Stepwise substitutions in a nanobody against the C-terminal domain of Spo0A

The target is the C-terminal domain of the sporulation initiation factor Spo0A from Eubacteriales, and the binder is a nanobody. Residues are numbered sequentially along each chain as shown.

Target sequence: MSYECDYDTRIESIVANQLISIGVPPHLKGFIYLRDAIILMAHNHELFANATTRLYHVIAHHYAINASMVERSMRNAIRITFERSPSPVKAELFSTLLDPGRDRPTNAMFIATVAQQARYGL

Starting nanobody sequence: QVQLVESGGGSVQAGGSLRLSCAASGYTRSLYLIGWFRQAPGKEREGVAALKPLYGLYYYADSVKGRFTVSLDNAKNTVYLQMNSLKPEDTALYYCAATLEYSLGPLNPSSYDYWGQGTQVTVSA

All structures here are models, and every change in binding is judged by how confident a structure predictor is in the interface, not by a laboratory measurement.

Step 1 combines the substitutions Leu31Gln, in CDR1, and Tyr55Ser, in CDR2. For the binder in complex with the target, the double variant is predicted to be a strongly affinity-reducing change, and the starting design remains the running best. In that design, Tyr55 of the binder lies against the target's Glu12, Asp36, Ile39 and Leu40 and hydrogen-bonds to Asp36, while Leu31 makes only slight contact with the target's His62. The variant yields no reliable placement, so its new contacts cannot be read. Serine is too small to replace an aromatic ring, which may explain part of the loss, but the two substitutions are not separated here.

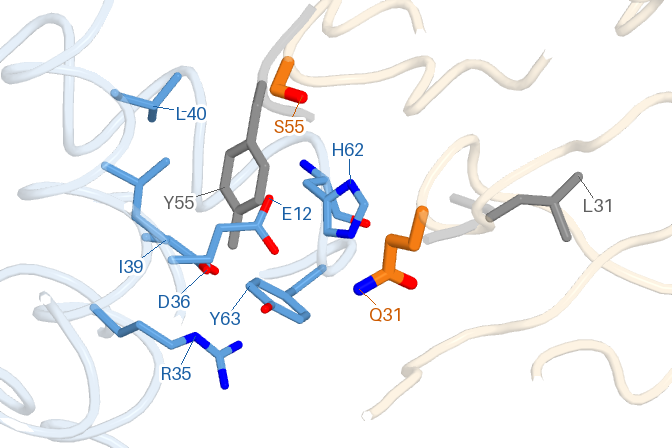
Close-up of Tyr55Ser and Leu31Gln laid onto the earlier design's pose, with the old side chains gray, the new ones orange and the target's residues, including Asp36, Ile39, Leu40 and His62, blue. These views use one predicted model apiece and draw its polar contacts as dashes; the discussion ignores those that don't recur across predictions.

Step 2 makes the substitution Ser30Gly in CDR1. Once it is made, the binder is predicted to grip the target more tightly than the running best does, and the variant becomes the new running best. Ser30 touches the target's His62 with its side chain and also shares a backbone-to-backbone hydrogen bond with it. Gly30 keeps that bond and gives up the side-chain contact. The serine side chain therefore seems dispensable, perhaps because little room is available beside His62.

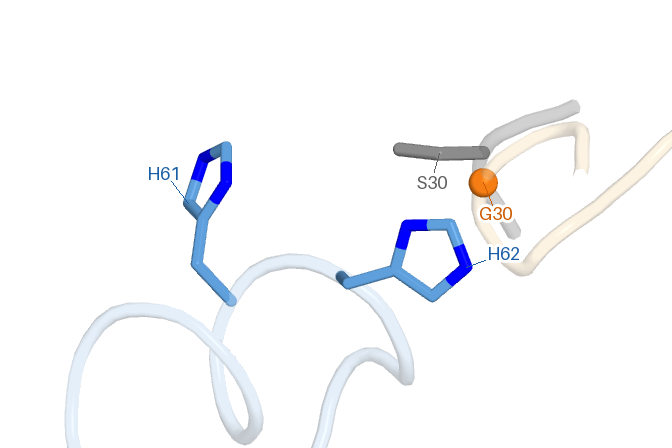
Close-up of Ser30Gly beside the target's His61 and His62.

Step 3 returns to the same position with the substitution Gly30His. Swapped into the running best, it is predicted to impair binding to the target, and it is not carried forward. The histidine side chain lies against the target's His62 and hydrogen-bonds to its backbone, but the backbone-to-backbone bond made by Gly30 is gone. The new contacts do not make up for the change in the model, possibly because the larger side chain crowds this spot.

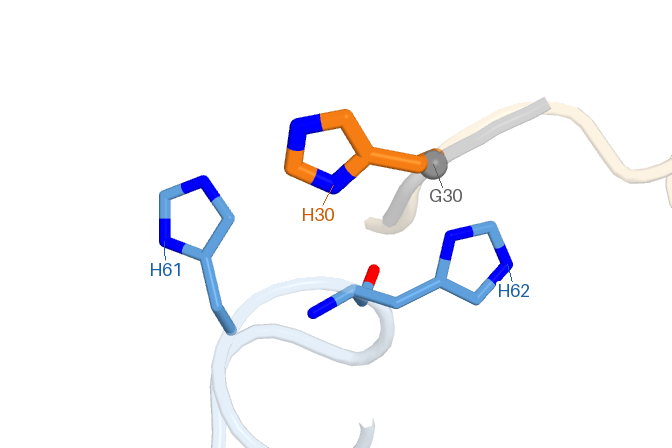
Close-up of Gly30His beside the target's His61 and His62.

Step 4 places an aromatic residue there, Gly30Phe. For this variant, the predicted strength of binding shrinks by a large margin, and Gly30 stays in the running best. Phe30 reaches the target's Tyr63 and Ala64, but the backbone hydrogen bond to His62 is lost, and the neighboring Arg29 of the binder no longer touches Tyr63. The bulky ring appears to displace existing contacts rather than add to them.

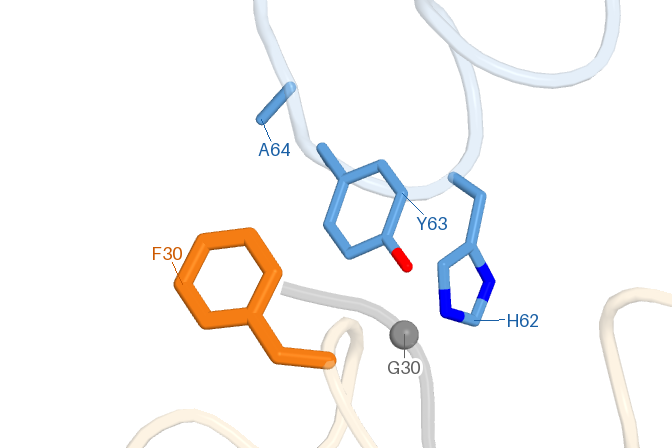
Close-up of Gly30Phe near the target's His62, Tyr63 and Ala64.

Step 5 pairs Tyr55Lys, in CDR2, with Leu104Asn, in CDR3. The binder bearing both is predicted to stick to the target much worse than the running best, which is unchanged. Before the step, Tyr55 hydrogen-bonds to the target's Asp36 and rests on Asp36, Ile39 and Leu40, while Leu104 touches the target's Thr9. Neither new residue has a dependable position in the model. Lysine could in principle attract the acidic Asp36, but it has no ring to set against Ile39 and Leu40, and asparagine is less hydrophobic than leucine. The shares of the two substitutions remain unknown.

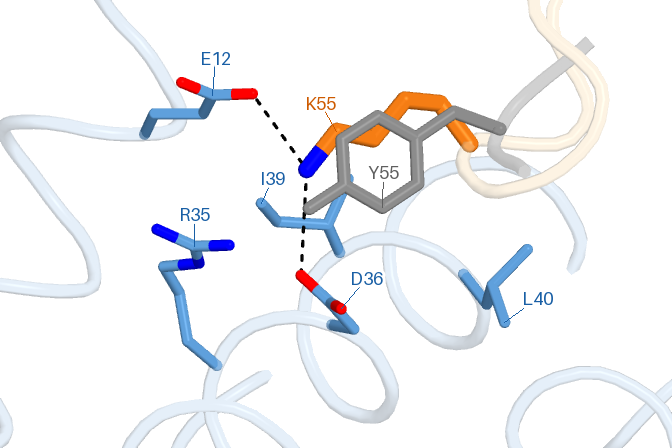
Close-up of Tyr55Lys near the target's Glu12, Arg35, Asp36, Ile39 and Leu40.

Step 6 pairs Tyr32His, in CDR1, with Leu100Tyr, in CDR3. For the binder in complex with the target, this double variant is predicted to be an affinity-enhancing change, and it becomes the new running best. Tyr32 hydrogen-bonds to the target's Glu12; His32 keeps that bond and also lies against the same residue. Position 100 has no lasting target contact before or after. The pose shifts as well: the binder's Tyr59 and Pro106 now touch the target's Thr9, and Tyr102 leaves Arg35 and hydrogen-bonds to the backbone of Thr9. The gain belongs to the pair, since neither substitution is tested alone.

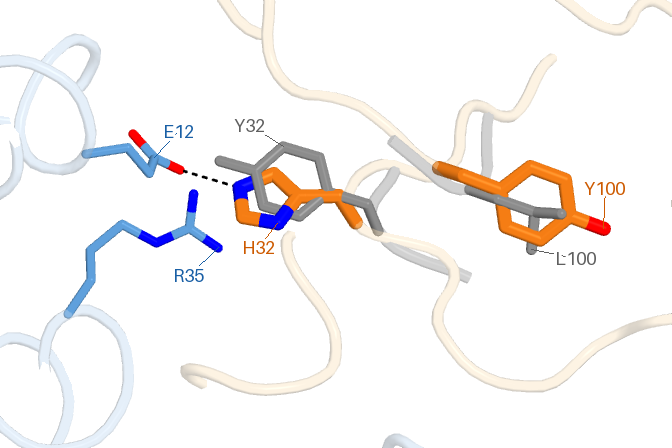
Close-up of Tyr32His and Leu100Tyr near the target's Glu12 and Arg35.

Step 7 makes the substitution Gly30Ser in this new background. Once it is made, the binder is predicted to grip the target far more loosely than the running best does, so glycine is kept. Ser30 retains the backbone-to-backbone hydrogen bond with the target's His62 and adds a side-chain contact to it, yet His32 of the binder no longer rests against Glu12. Even a small side chain at position 30 seems poorly tolerated, although the contacts alone do not account for so large a drop.

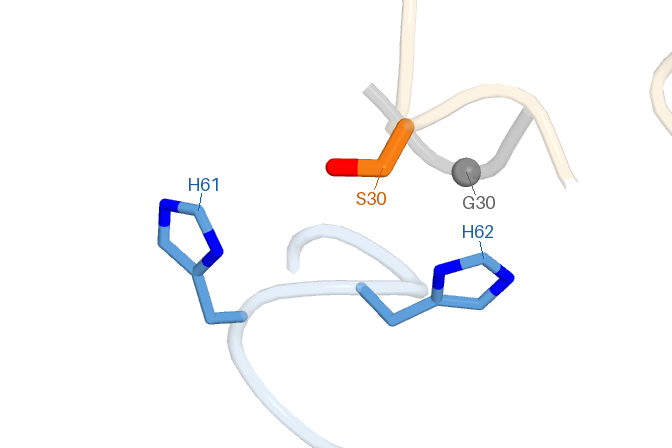
Close-up of Gly30Ser beside the target's His61 and His62, with the old binder laid onto the new pose.

Step 8 combines two CDR1 substitutions, Arg29Val and Leu31Gln. Swapped into the running best, they are predicted to impair binding to the target severely, and neither is kept. Arg29 hydrogen-bonds through its side chain to the backbone of the target's His61 and lies against Ala64; Leu31 only grazes His62. The variant has no trustworthy pose. Valine's side chain cannot form a hydrogen bond, which is a plausible contributor, but the pair leaves the cause open.

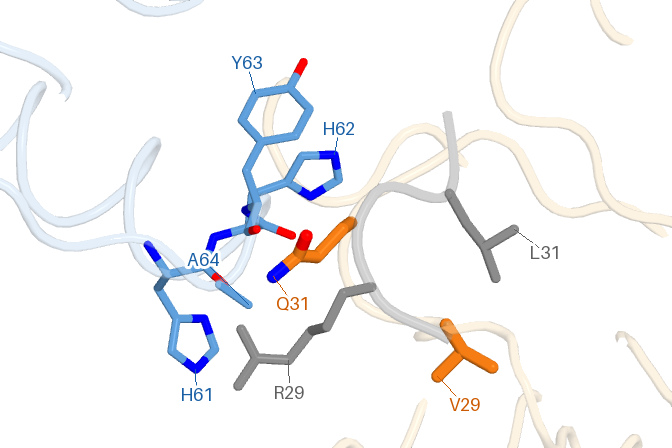
Close-up of Arg29Val and Leu31Gln laid onto the earlier design's pose, near the target's His61, His62, Tyr63 and Ala64.

Step 9 makes the substitution Gly105Tyr in CDR3. For this variant, the predicted strength of binding shrinks by a large margin, and the running best stands. Gly105 has no lasting contact with the target, whereas Tyr105 hydrogen-bonds to the target's Asp36 and touches Asp36, Val58 and His62. These contacts come with a different overall pose. A likely reading is that the large side chain cannot be accommodated without moving the binder out of its better arrangement.

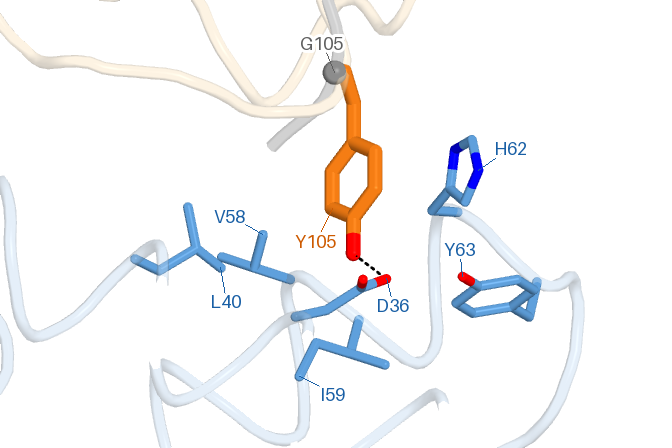
Close-up of Gly105Tyr near target residues including Asp36, Val58 and His62, with the old binder laid onto the new pose.

Step 10 pairs Tyr27Phe, in CDR1, with Tyr55Ile, in CDR2. The binder bearing both is predicted to stick to the target much worse than the running best, and neither is carried forward. Tyr27 has only a marginal contact with the target's Tyr63, while Tyr55 touches Glu12, Asp36, Ile39 and Leu40 and hydrogen-bonds to Asp36. The model does not place the new residues reliably. Isoleucine is hydrophobic but has neither a ring nor a polar group to offer Asp36, which may matter here, though the effects of the pair are not separated.

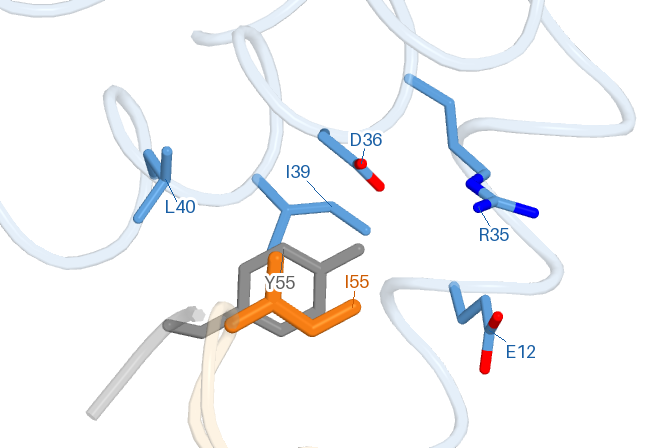
Close-up of Tyr55Ile near the target's Glu12, Arg35, Asp36, Ile39 and Leu40.

Step 11 makes the substitution Tyr55Ser alone. For the binder in complex with the target, this variant is predicted to be a strongly affinity-reducing change, and Tyr55 is kept. The tyrosine has the same contacts as in the previous step, and the serine variant again gives no dependable pose. With no second substitution present, the loss can be assigned to position 55. Serine is polar, but it is probably too small to cover Ile39 and Leu40.

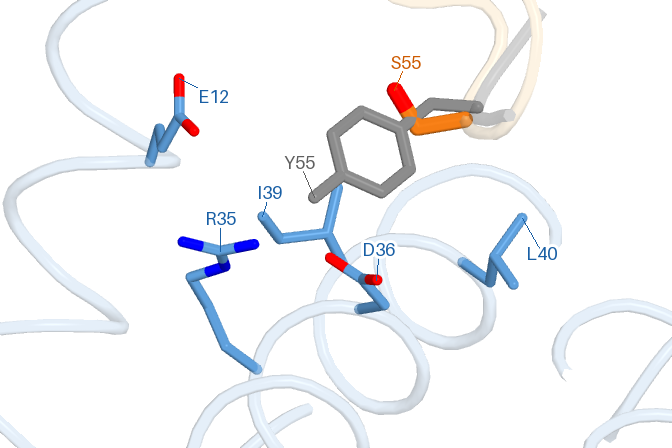
Close-up of Tyr55Ser near the target's Glu12, Arg35, Asp36, Ile39 and Leu40.

Step 12 makes the substitution Tyr102Phe in CDR3. Once it is made, the binder is predicted to grip the target more tightly than the running best does, and the variant becomes the new running best. Tyr102 hydrogen-bonds to the backbone of the target's Thr9 and touches Glu12; Phe102 instead lies against Arg35 and Ile39. In the shifted pose, the binder's Tyr59 hydrogen-bonds to Glu12 and Leu104 touches Glu12 and Ser13, while His32 and Tyr55 lose their contacts with Glu12. Removing the polar hydroxyl probably suits a ring placed beside hydrophobic Ile39.

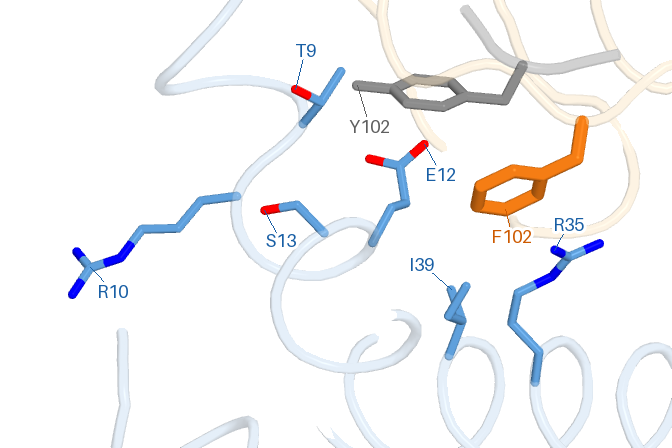
Close-up of Tyr102Phe near target residues including Thr9, Glu12, Arg35 and Ile39.

Step 13 combines two CDR3 substitutions, Ser103Arg and Leu104Ile. Swapped into the running best, they are predicted to impair binding to the target, and neither is kept. Ser103 makes a marginal contact with the target's Glu12, and Arg103 makes no lasting one. Leu104 hydrogen-bonds through its backbone to Thr9 and touches Glu12 and Ser13; Ile104 touches all three but loses that bond. Elsewhere, Gly30 gains a backbone hydrogen bond to His62, and Tyr59 a contact with Asp6. The lost bond may contribute to the decline, but the pair does not show which substitution is responsible.

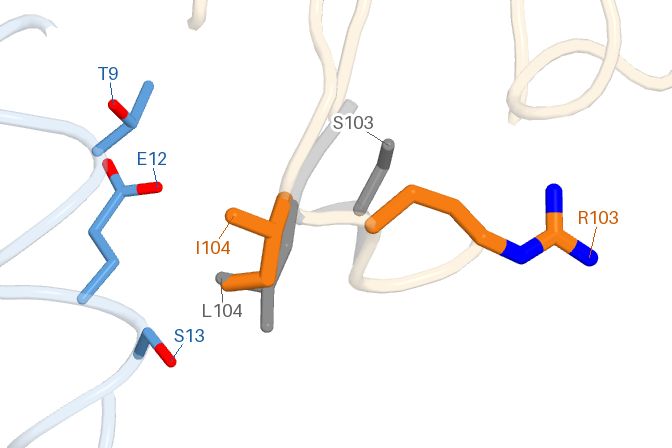
Close-up of Leu104Ile and Ser103Arg near the target's Thr9, Glu12 and Ser13.

Step 14 makes the substitution Gly56Tyr in CDR2. For this variant, the predicted strength of binding shrinks by a large margin, and Gly56 stays. The glycine hydrogen-bonds through its backbone to the target's His43, whereas Tyr56 has no lasting target contact. The pose shifts: His32 regains a hydrogen bond to Glu12, but Tyr59 loses its own, and Leu104 leaves Glu12 and Ser13. The bulk of the new side chain probably disturbs a close backbone approach.

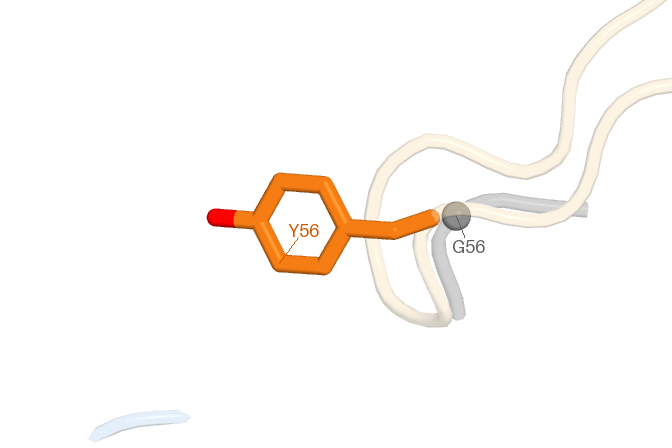
Close-up of Gly56Tyr, with no target residue near enough to be drawn.

Step 15 pairs Tyr55Leu, in CDR2, with Phe102Val, in CDR3. The binder bearing both is predicted to stick to the target much worse than the running best, which is retained. Tyr55 hydrogen-bonds to the target's Asp36, touches Asp36, Ile39 and Leu40, and bonds through its backbone to Asn44; Leu55 keeps only the contacts with Asp36 and Ile39. Phe102 touches Arg35 and Ile39, and Val102 has no lasting contact. In the shifted pose, Leu104 and Pro106 also lose target contacts. Both substitutions replace a ring with a smaller aliphatic group, a likely shared weakness, but their effects are not separated.

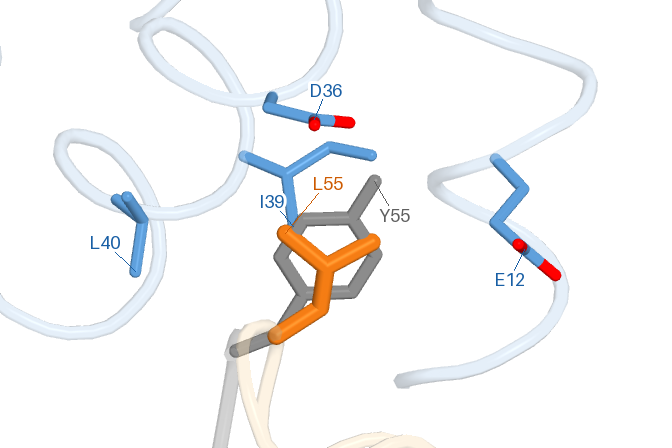
Close-up of Tyr55Leu near the target's Glu12, Asp36, Ile39 and Leu40.

Step 16 makes the substitution Tyr55Gln. For the binder in complex with the target, this variant is predicted to be a strongly affinity-reducing change, and it is not carried forward. The tyrosine's contacts are those described in the previous step; the glutamine variant has no reliable pose to compare with them. Glutamine can hydrogen-bond but has no aromatic ring, so polarity alone seems insufficient at this position.

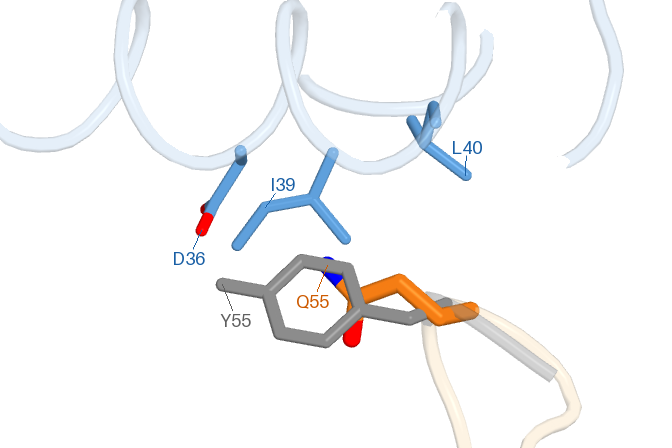
Close-up of Tyr55Gln near the target's Asp36, Ile39 and Leu40.

The overall best is therefore the design from step 12, which carries Ser30Gly, Tyr32His, Leu100Tyr and Tyr102Phe. Its predicted binding is far better than that of the starting design, and its modelled interface is confident.

Final nanobody sequence: QVQLVESGGGSVQAGGSLRLSCAASGYTRGLHLIGWFRQAPGKEREGVAALKPLYGLYYYADSVKGRFTVSLDNAKNTVYLQMNSLKPEDTALYYCAATYEFSLGPLNPSSYDYWGQGTQVTVSA

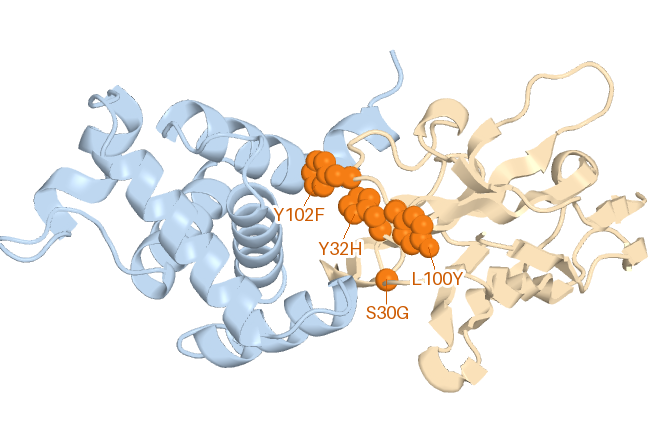
The whole final complex, with the target pale blue, the binder pale orange and the side chains that differ from the start shown as orange spheres.

Taken together, the predictions favor a binder that sets aromatic side chains against the target's helical surface around Asp36, Ile39 and Leu40. Position 55 calls for tyrosine, which combines a ring with a hydrogen bond to Asp36. Serine and glutamine each fail there alone, and lysine, isoleucine and leucine fail in pairs. At position 102, phenylalanine beside Arg35 and Ile39 is favored over tyrosine; valine is seen only in a losing pair.

Glycine is favored where the binder's backbone comes close to the target: at position 30, beside His62, over serine, histidine and phenylalanine, and at position 56, beside His43, over tyrosine. Gly105 is also best left small, even though tyrosine there gains contacts. New contacts do not guarantee better predicted binding.

Other lessons are less certain. Leu104, near Thr9, Glu12 and Ser13, and Arg29, near Tyr63, look worth keeping, but their replacements were tested only in pairs. His32 and Tyr100 are supported only as a pair. Lys52, which forms a salt bridge with the target's acidic Glu12, was never varied; its charge suits that site, so keeping it is a sensible default rather than a tested result.